A minibinder against staphylococcal single-stranded DNA-binding protein

The target, single-stranded DNA-binding protein from Staphylococcus: MLNKIVIVGRLTRNPQLAEKEGSEIASFSVATERNYNYQGQTQQAVDYIFCKAYGKIAINIAKYTKKGSLVGITGHMRSYKYEKDKQTHFMTELVVETIKFISNPNSNESSSSNQPTITDDFEGSPALQDHQLLSVTTDPQNQ

The starting binder, 83 residues long: GFKELLRLLKYKPEEGVEYLIEEKKEFDDEAEFLQYSMFVLLFFIDLNENDKELIQKVKDAFKELGGEEFDDQIAFADSFLNQ

The two are predicted to dock like this:
Amino acid sequence: MLNKIVIVGRLTRNPQLAEKEGSEIASFSVATERNYNYQGQTQQAVDYIFCKAYGKIAINIAKYTKKGSLVGITGHMRSYKYEKDKQTHFMTELVVETIKFISNPNSNESSSSNQPTITDDFEGSPALQDHQLLSVTTDPQNQ
Amino acid sequence: GFKELLRLLKYKPEEGVEYLIEEKKEFDDEAEFLQYSMFVLLFFIDLNENDKELIQKVKDAFKELGGEEFDDQIAFADSFLNQ
């Protein structure tokens, strides 16, 4: 069976690291932007993808990324179901299999070995204010 | 931070839920906060899956302190507890 996801995007917040039974787990969200053409005009949307990573990958994510870091991720989707008002709802997350650390946001004191120096307009990006993301993709509700 | 949130949820569930609710101020978007709180709950349940009494206490704390806006989190916890 095939279940494979590939995304490039930016962390929305610093990754969260915790430990279970001697193994590290990282949790974070990635904003990935889409531009598409509708009736001759460029439209923008942002998808927020919740990700989980285990073991050494989790440690490295916590070590080498922060809010605004640009990453390339491969992995698979995992789903959880729950009942609300006698209706089945689903929540999904991306389980990371591989990650590429592309860049970090610019800072006054860079110490990361994998941080290229980049000037990025991410904090001013209109795509982070896109209301489309509020209703759709990683929400366990099937709406 | 996040480790302290998880520790509070484990040892002092009501204080943990209060801590999480106070983090709402750090979010510009209520929907983003509610999604974050759902993933916090998932992560917490994953770490403590064998302690259903604890998960029940955290669910009850969401209900008592958070009210109606945490209905999805409460429902998710209920679905796990009824497995």

The site lay across the target's β-strands and adjoining loops. It offered nonpolar surface at Ala18, Ile25, Phe50, Tyr80, Tyr82 and Met91, interspersed with positive charges at Arg13, Lys20, Lys52 and Lys84. The starting binder covered it mainly with helices 3 and 5. All structures and outcomes here came from computational prediction, and none was measured in a laboratory. Each trial mutated the binder and was compared with the reference, the best design up to that point.

Trial 1. With Tyr36Phe and Phe43Tyr, the design scored below the starting reference. Binder Tyr36 had only grazed target Phe50, whereas Phe43 had rested against target Ala18, Ile25, Ser27 and Lys52. The variant could not be placed reliably. An added hydroxyl may have been hard to accommodate at position 43, but the two mutations were not separated.

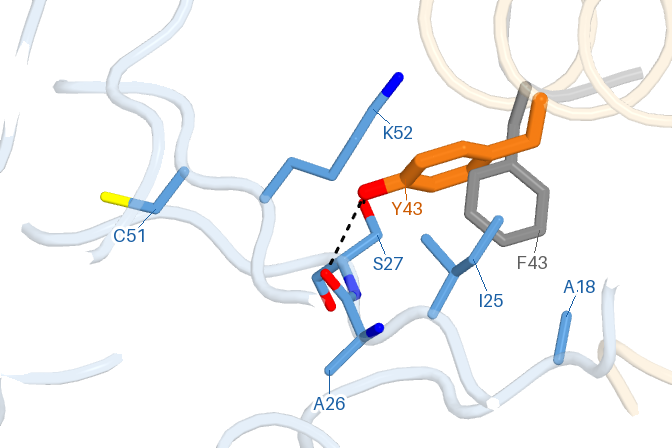
Phe43Tyr, with the old side chain in gray, the new one in orange, and target residues including Ala18, Ile25, Ser27 and Lys52 in blue. In every panel, a dashed line is a polar contact in that particular model; some don't hold up in repeat predictions, and the text doesn't count them.

Trial 2. Phe39Gln and Phe43Val improved the modelled interface, and both were carried forward. On helix 3, Gln39 kept the contact with target Phe50 but gave up Met91 and Glu93, while Val43 retained only target Ile25. Elsewhere, binder Phe2 and Leu6 reached target Leu17 and Ala18, respectively, and binder Asp46 exchanged a hydrogen bond to target Lys20 for one to Tyr54. Removing two bulky rings may have let the binder settle more comfortably on the strands.

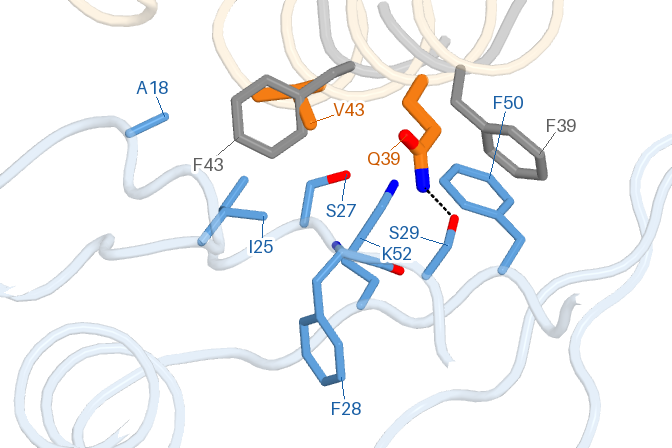
Phe39Gln and Phe43Val beside target Ala18, Ile25, Ser27, Phe50 and Lys52.

Trial 3. Predicted affinity was lower with Phe27Tyr and Phe76Ala. Binder Phe27, in a loop, had lain against target Arg13, which the tyrosine hardly reached. On helix 5, Phe76 had spanned target Tyr80, Tyr82 and Met91, whereas alanine met only Tyr82. Either loss of packing could have been responsible.

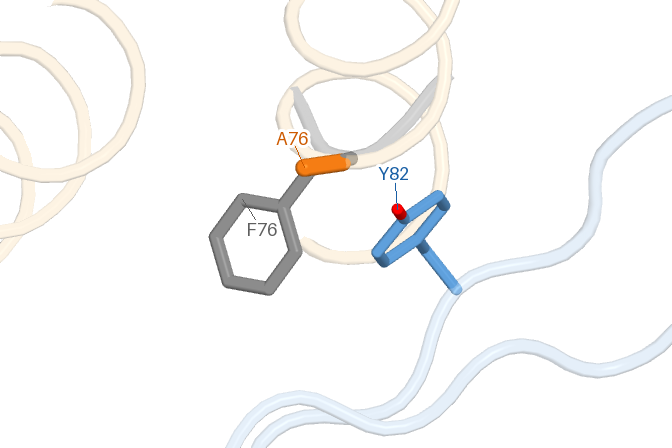
Phe76Ala near target Tyr82, with the old binder superimposed on the new pose.

Trial 4. Lys3Asn scored above the reference and was retained. The lysine, on helix 1, had made no lasting contact with the target. Asparagine hydrogen-bonded to the backbone of target Leu17 and Glu19 and also rested against Glu19. Its short amide can both donate and accept hydrogen bonds, which probably suited this exposed stretch of main chain.

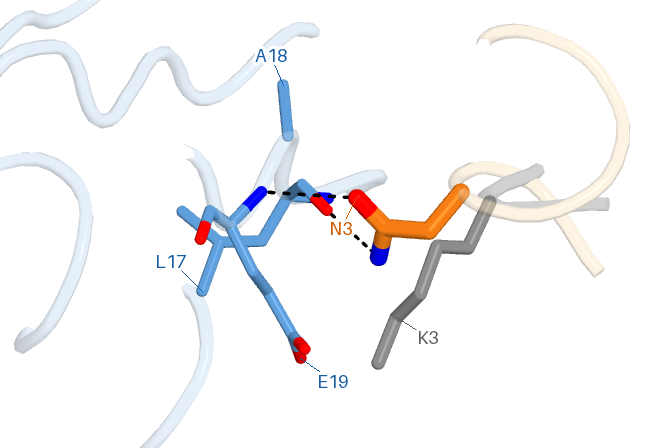
Lys3Asn alongside target Leu17, Ala18 and Glu19.

Trial 5. The modelled interface deteriorated with Asp71Trp and Asp72Gly, both on helix 5. Tryptophan gained packing against target Lys84 and His89. Glycine, however, surrendered the hydrogen bond to target Tyr82 and the salt bridge to Lys84 that Asp72 had supplied. Those losses, perhaps with glycine's tendency to loosen a helix, apparently outweighed any gain.

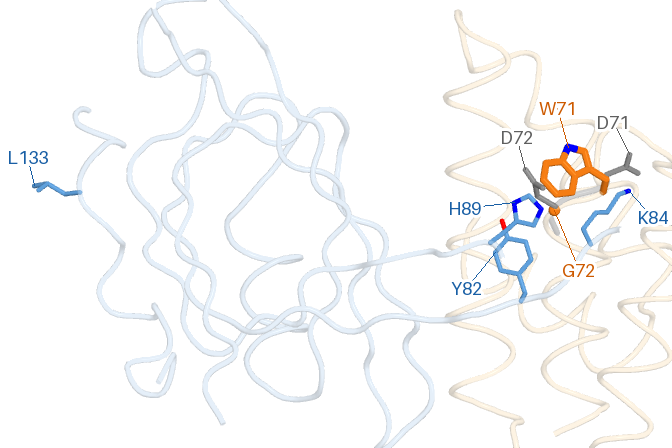
Asp71Trp and Asp72Gly with target Tyr82, Lys84 and His89.

Trial 6. Gln39Leu with Phe76Arg scored far below the reference, and no dependable binding pose emerged. Binder Gln39 had been hydrogen-bonded to target Ser27, a bond that a leucine side chain cannot make. Arginine introduced a charge where Phe76 had met the largely nonpolar surface of target Tyr80, Tyr82 and Met91. Both were plausible causes.

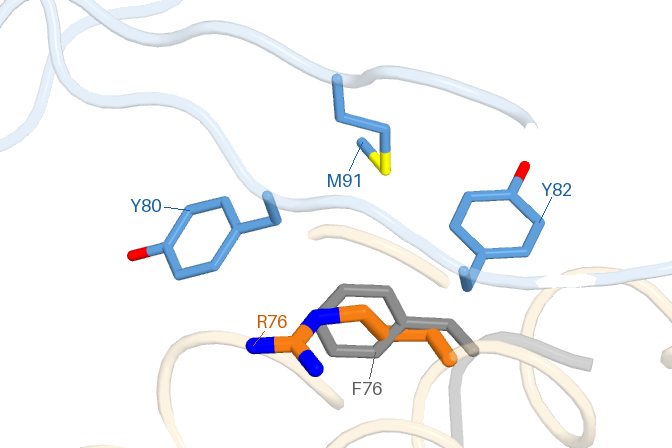
Phe76Arg with target Tyr80, Tyr82 and Met91.

Trial 7. Leu6Gly and Ala31Ile gave much lower predicted affinity. Position 31 had no stable target contact in either form, but glycine removed the packing of Leu6 against target Ala18. Binder Asn3 also lost its hold on target Glu19, and binder Asp46 its salt bridge to Lys52. The pattern suggested that Leu6 helped seat helix 1, although an effect of Ile31 could not be excluded.

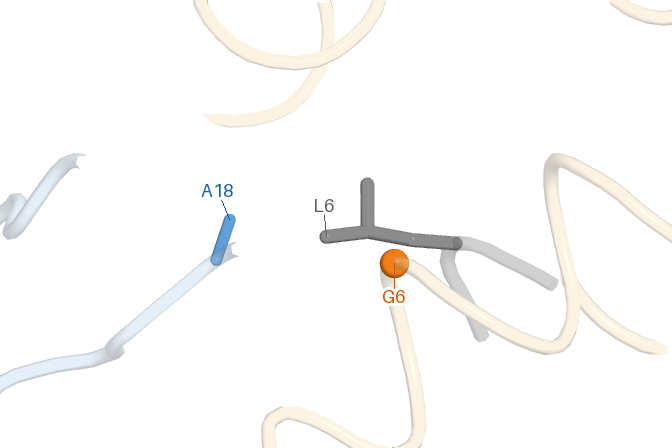
Leu6Gly opposite target Ala18.

Trial 8. Asn3Lys and Gln39Phe, two reversions, made the modelled interface deteriorate sharply. They removed the amides that had bonded to target Leu17, Glu19 and Ser27, and the binder's placement became uncertain. This variant differed from the design of trial 2 only at position 39, which suggested that glutamine suited that position better than phenylalanine, at least alongside Val43.

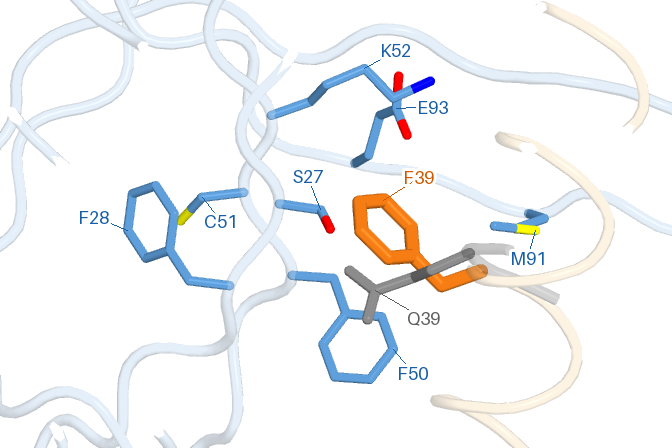
Gln39Phe among target Ser27, Phe50, Lys52, Met91 and Glu93.

Trial 9. The variant carrying Phe2Ser and Glu26Gln scored far below the reference. Binder Phe2 had stretched along target Gln16, Leu17 and Ala18, while serine reached only Gln16. Position 26, on helix 2, merely brushed target Arg13 before and after. Loss of the broad ring was therefore the likelier explanation, though it was not tested alone.

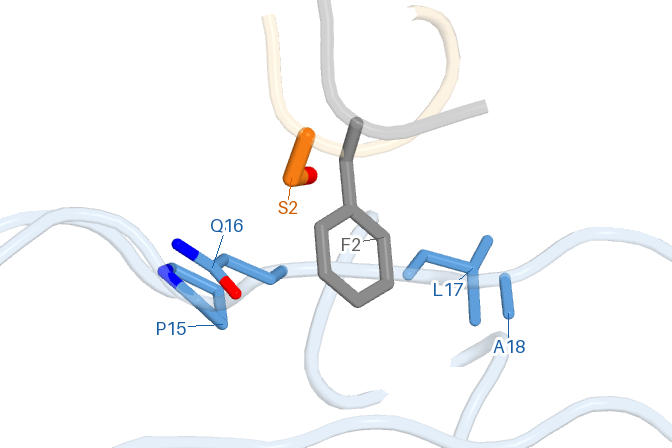
Phe2Ser beside target Pro15, Gln16, Leu17 and Ala18.

Trial 10. Predicted affinity was far lower after Glu32Trp and Val43Asp, and the complex had no well-defined arrangement. Tryptophan could not replace the salt bridge between binder Glu32 and target Arg13. Aspartate put a carboxylate where Val43 had touched target Ile25, and burying charge against hydrocarbon is generally costly. Either mutation might have displaced helix 3.

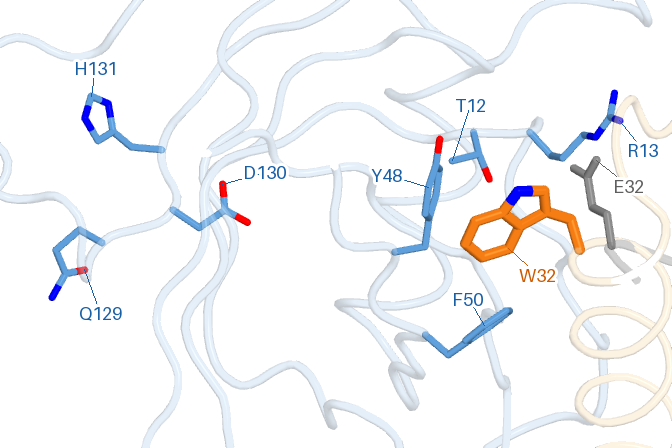
Glu32Trp near target Thr12, Arg13, Tyr48 and Phe50.

Trial 11. Asp71Glu left predicted affinity essentially unchanged and was not adopted. The aspartate had made only glancing contact with target Lys84. The longer glutamate approached the like charge of target Asp85 without evident cost, perhaps because water screened this peripheral position.

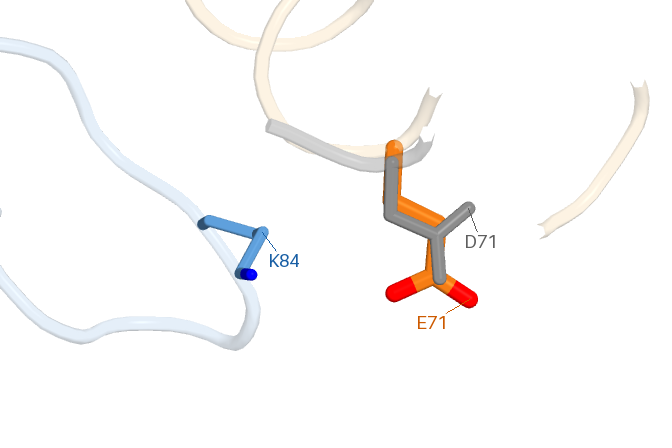
Asp71Glu next to target Lys84.

Trial 12. With Phe27Pro alone, the modelled interface deteriorated greatly, leaving no trustworthy pose. Proline removed the aromatic face that had lain against target Arg13, and it also restricts the backbone. Lost packing, a distorted binder loop or both could have accounted for the result.

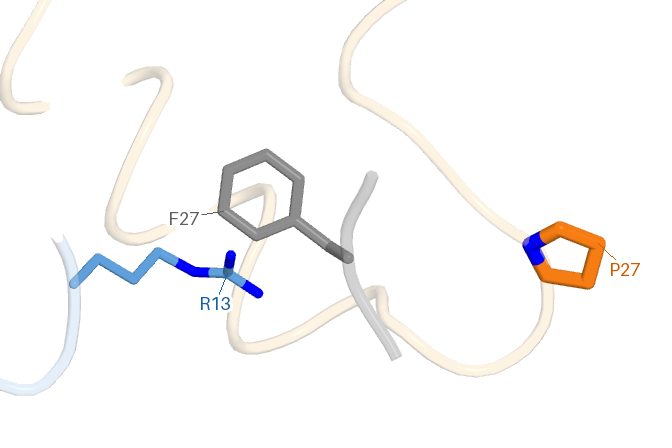
Phe27Pro near target Arg13, with the variant superimposed on the earlier design's pose.

Trial 13. Asp46Glu and Phe76Met gave higher predicted affinity, and this design became the reference. On helix 3, Glu46 preserved the aspartate's contacts with target Ile25, Lys52 and Tyr54, adding packing against Tyr54 and a salt bridge to Arg78. Met76 covered target Tyr80, Tyr82 and Met91 as phenylalanine had. Binder Leu47 and Phe80 gained contacts with target Ala18 and Tyr80, respectively, while binder Ser79 lost its hydrogen bond to the Glu83 backbone. Glutamate's longer reach offered a ready explanation, but methionine may have contributed.

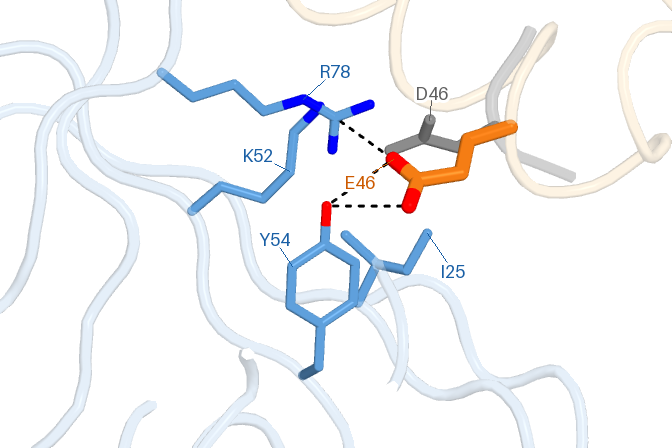
Asp46Glu with target Ile25, Lys52, Tyr54 and Arg78.

Trial 14. Leu42Tyr scored far below the new reference. The leucine, on helix 3, had bridged target Tyr80 and Met91, whereas tyrosine kept only Tyr80. Binder Glu46 and Leu47 also lost their packing against target Ile25 and Ala18, suggesting that the larger, rigid ring disturbed the seating of the helix.

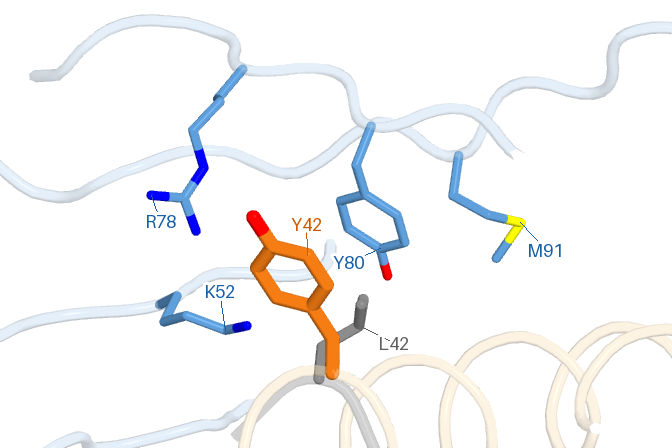
Leu42Tyr among target Lys52, Arg78, Tyr80 and Met91.

Trial 15. Phe27Glu lowered predicted affinity. Glutamate formed a salt bridge with target Arg13, but the ring's packing was gone, as was a backbone hydrogen bond between binder Glu26 and that arginine. Arginine has a flat face as well as a charge, and here covering it seemed more valuable than pairing with it.

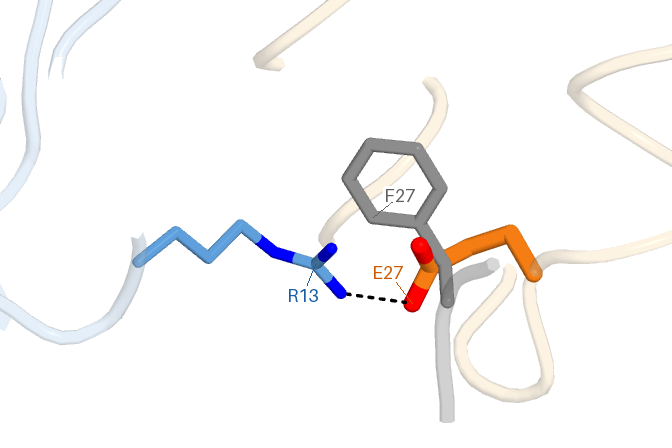
Phe27Glu beside target Arg13.

Trial 16. The modelled interface deteriorated markedly with Asn3Lys and Met38His. Lysine again forfeited the hydrogen bonds to the backbone of target Leu17 and Glu19. His38, on helix 3, kept methionine's contact with target Met91 and added Tyr82, but binder Asp72 lost its hydrogen bond to that tyrosine. Trial 4 implicated the loss of Asn3, while the histidine's share remained unknown.

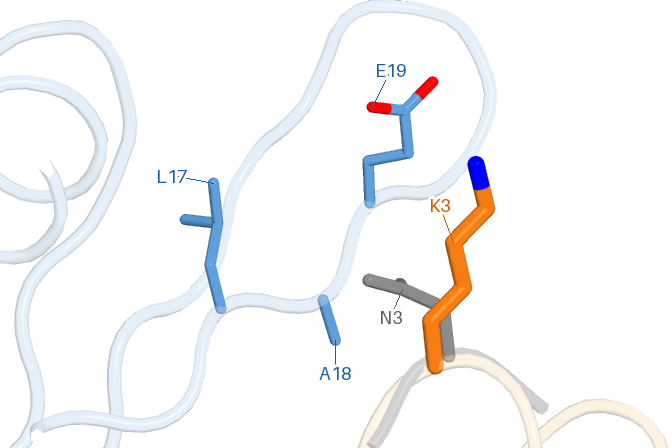
Asn3Lys alongside target Leu17, Ala18 and Glu19.

Trial 17. Predicted affinity was much lower with Leu42His. Histidine stayed against target Tyr80 and gained a hydrogen bond to Lys52 but, like tyrosine, lost Met91. The same packing by binder Glu46 and Leu47 disappeared as in trial 14. Two polar rings had now behaved alike, implying that leucine's branched, nonpolar shape mattered more than an extra hydrogen bond.

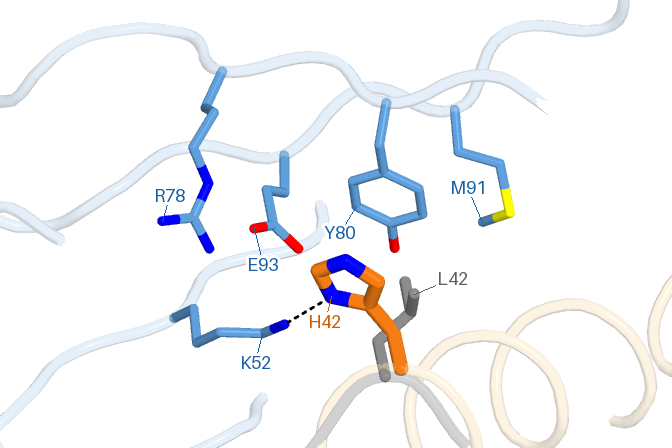
Leu42His among target Lys52, Arg78, Tyr80, Met91 and Glu93.

Trial 18. Phe2Leu and Phe27Asp together scored far below the reference. Leu2 preserved the packing along target Gln16, Leu17 and Ala18 and added a backbone hydrogen bond to Gln16. Asp27, like glutamate before it, traded packing against target Arg13 for a salt bridge, and binder Glu26 again lost its backbone bond. The parallel pointed to position 27 without clearing Leu2.

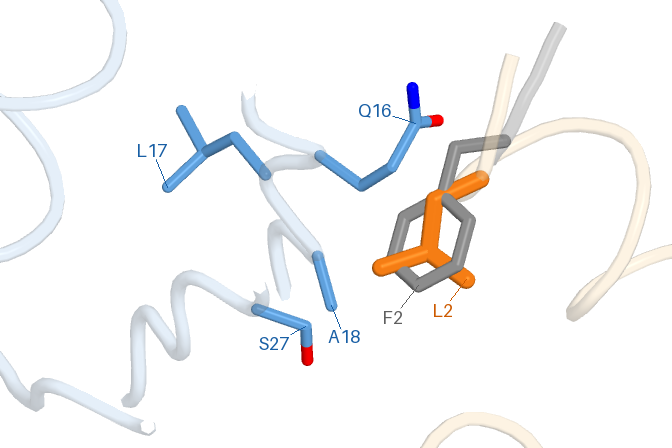
Phe2Leu with target Gln16, Leu17, Ala18 and Ser27.

The best design overall was that of trial 13, carrying Lys3Asn, Phe39Gln, Phe43Val, Asp46Glu and Phe76Met. It scored far above the starting binder, and its interface was predicted with confidence.

Its sequence: GFNELLRLLKYKPEEGVEYLIEEKKEFDDEAEFLQYSMQVLLVFIELNENDKELIQKVKDAFKELGGEEFDDQIAMADSFLNQ

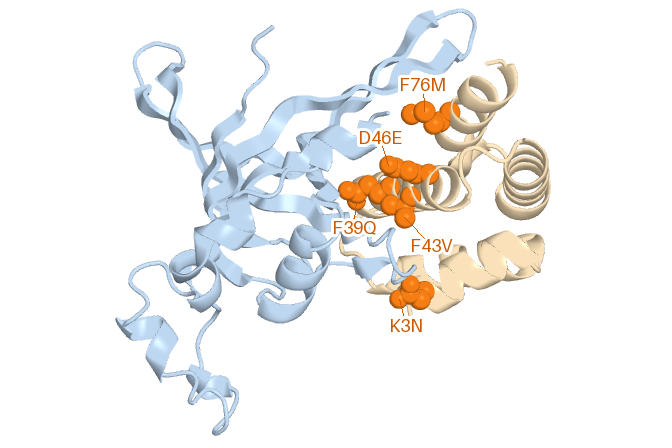
The final complex, with the target in pale blue, the binder in pale orange, and side chains that differ from the start as orange spheres.

At the centre of this interface, the predictions favored a helix 3 of modest side chains: Gln39 against target Ser27 and Phe50, aliphatic Leu42 across Tyr80 and Met91, compact Val43 on Ile25, and the carboxylate of Glu46 reaching Lys52, Tyr54 and Arg78. On helix 1 they favored an amide at position 3 for the target backbone at Leu17 and Glu19, flanked by hydrophobic Phe2 and Leu6. Target Arg13 was best served by phenylalanine at binder position 27. On helix 5, the preferred designs offered Asp72 to target Tyr82 and Lys84, and a sizeable nonpolar residue at 76 to Tyr80, Tyr82 and Met91.

The evidence was firmest at binder positions 3, 27 and 42, which were mutated singly; the other preferences rested mostly on paired mutations. The predictions argued against polar rings at 42, proline or acids at 27 and, less certainly, charges at 43 or 76 and very small residues at 2, 6, 72 or 76. Overall, they favored new hydrogen bonds and salt bridges when the surrounding packing was preserved.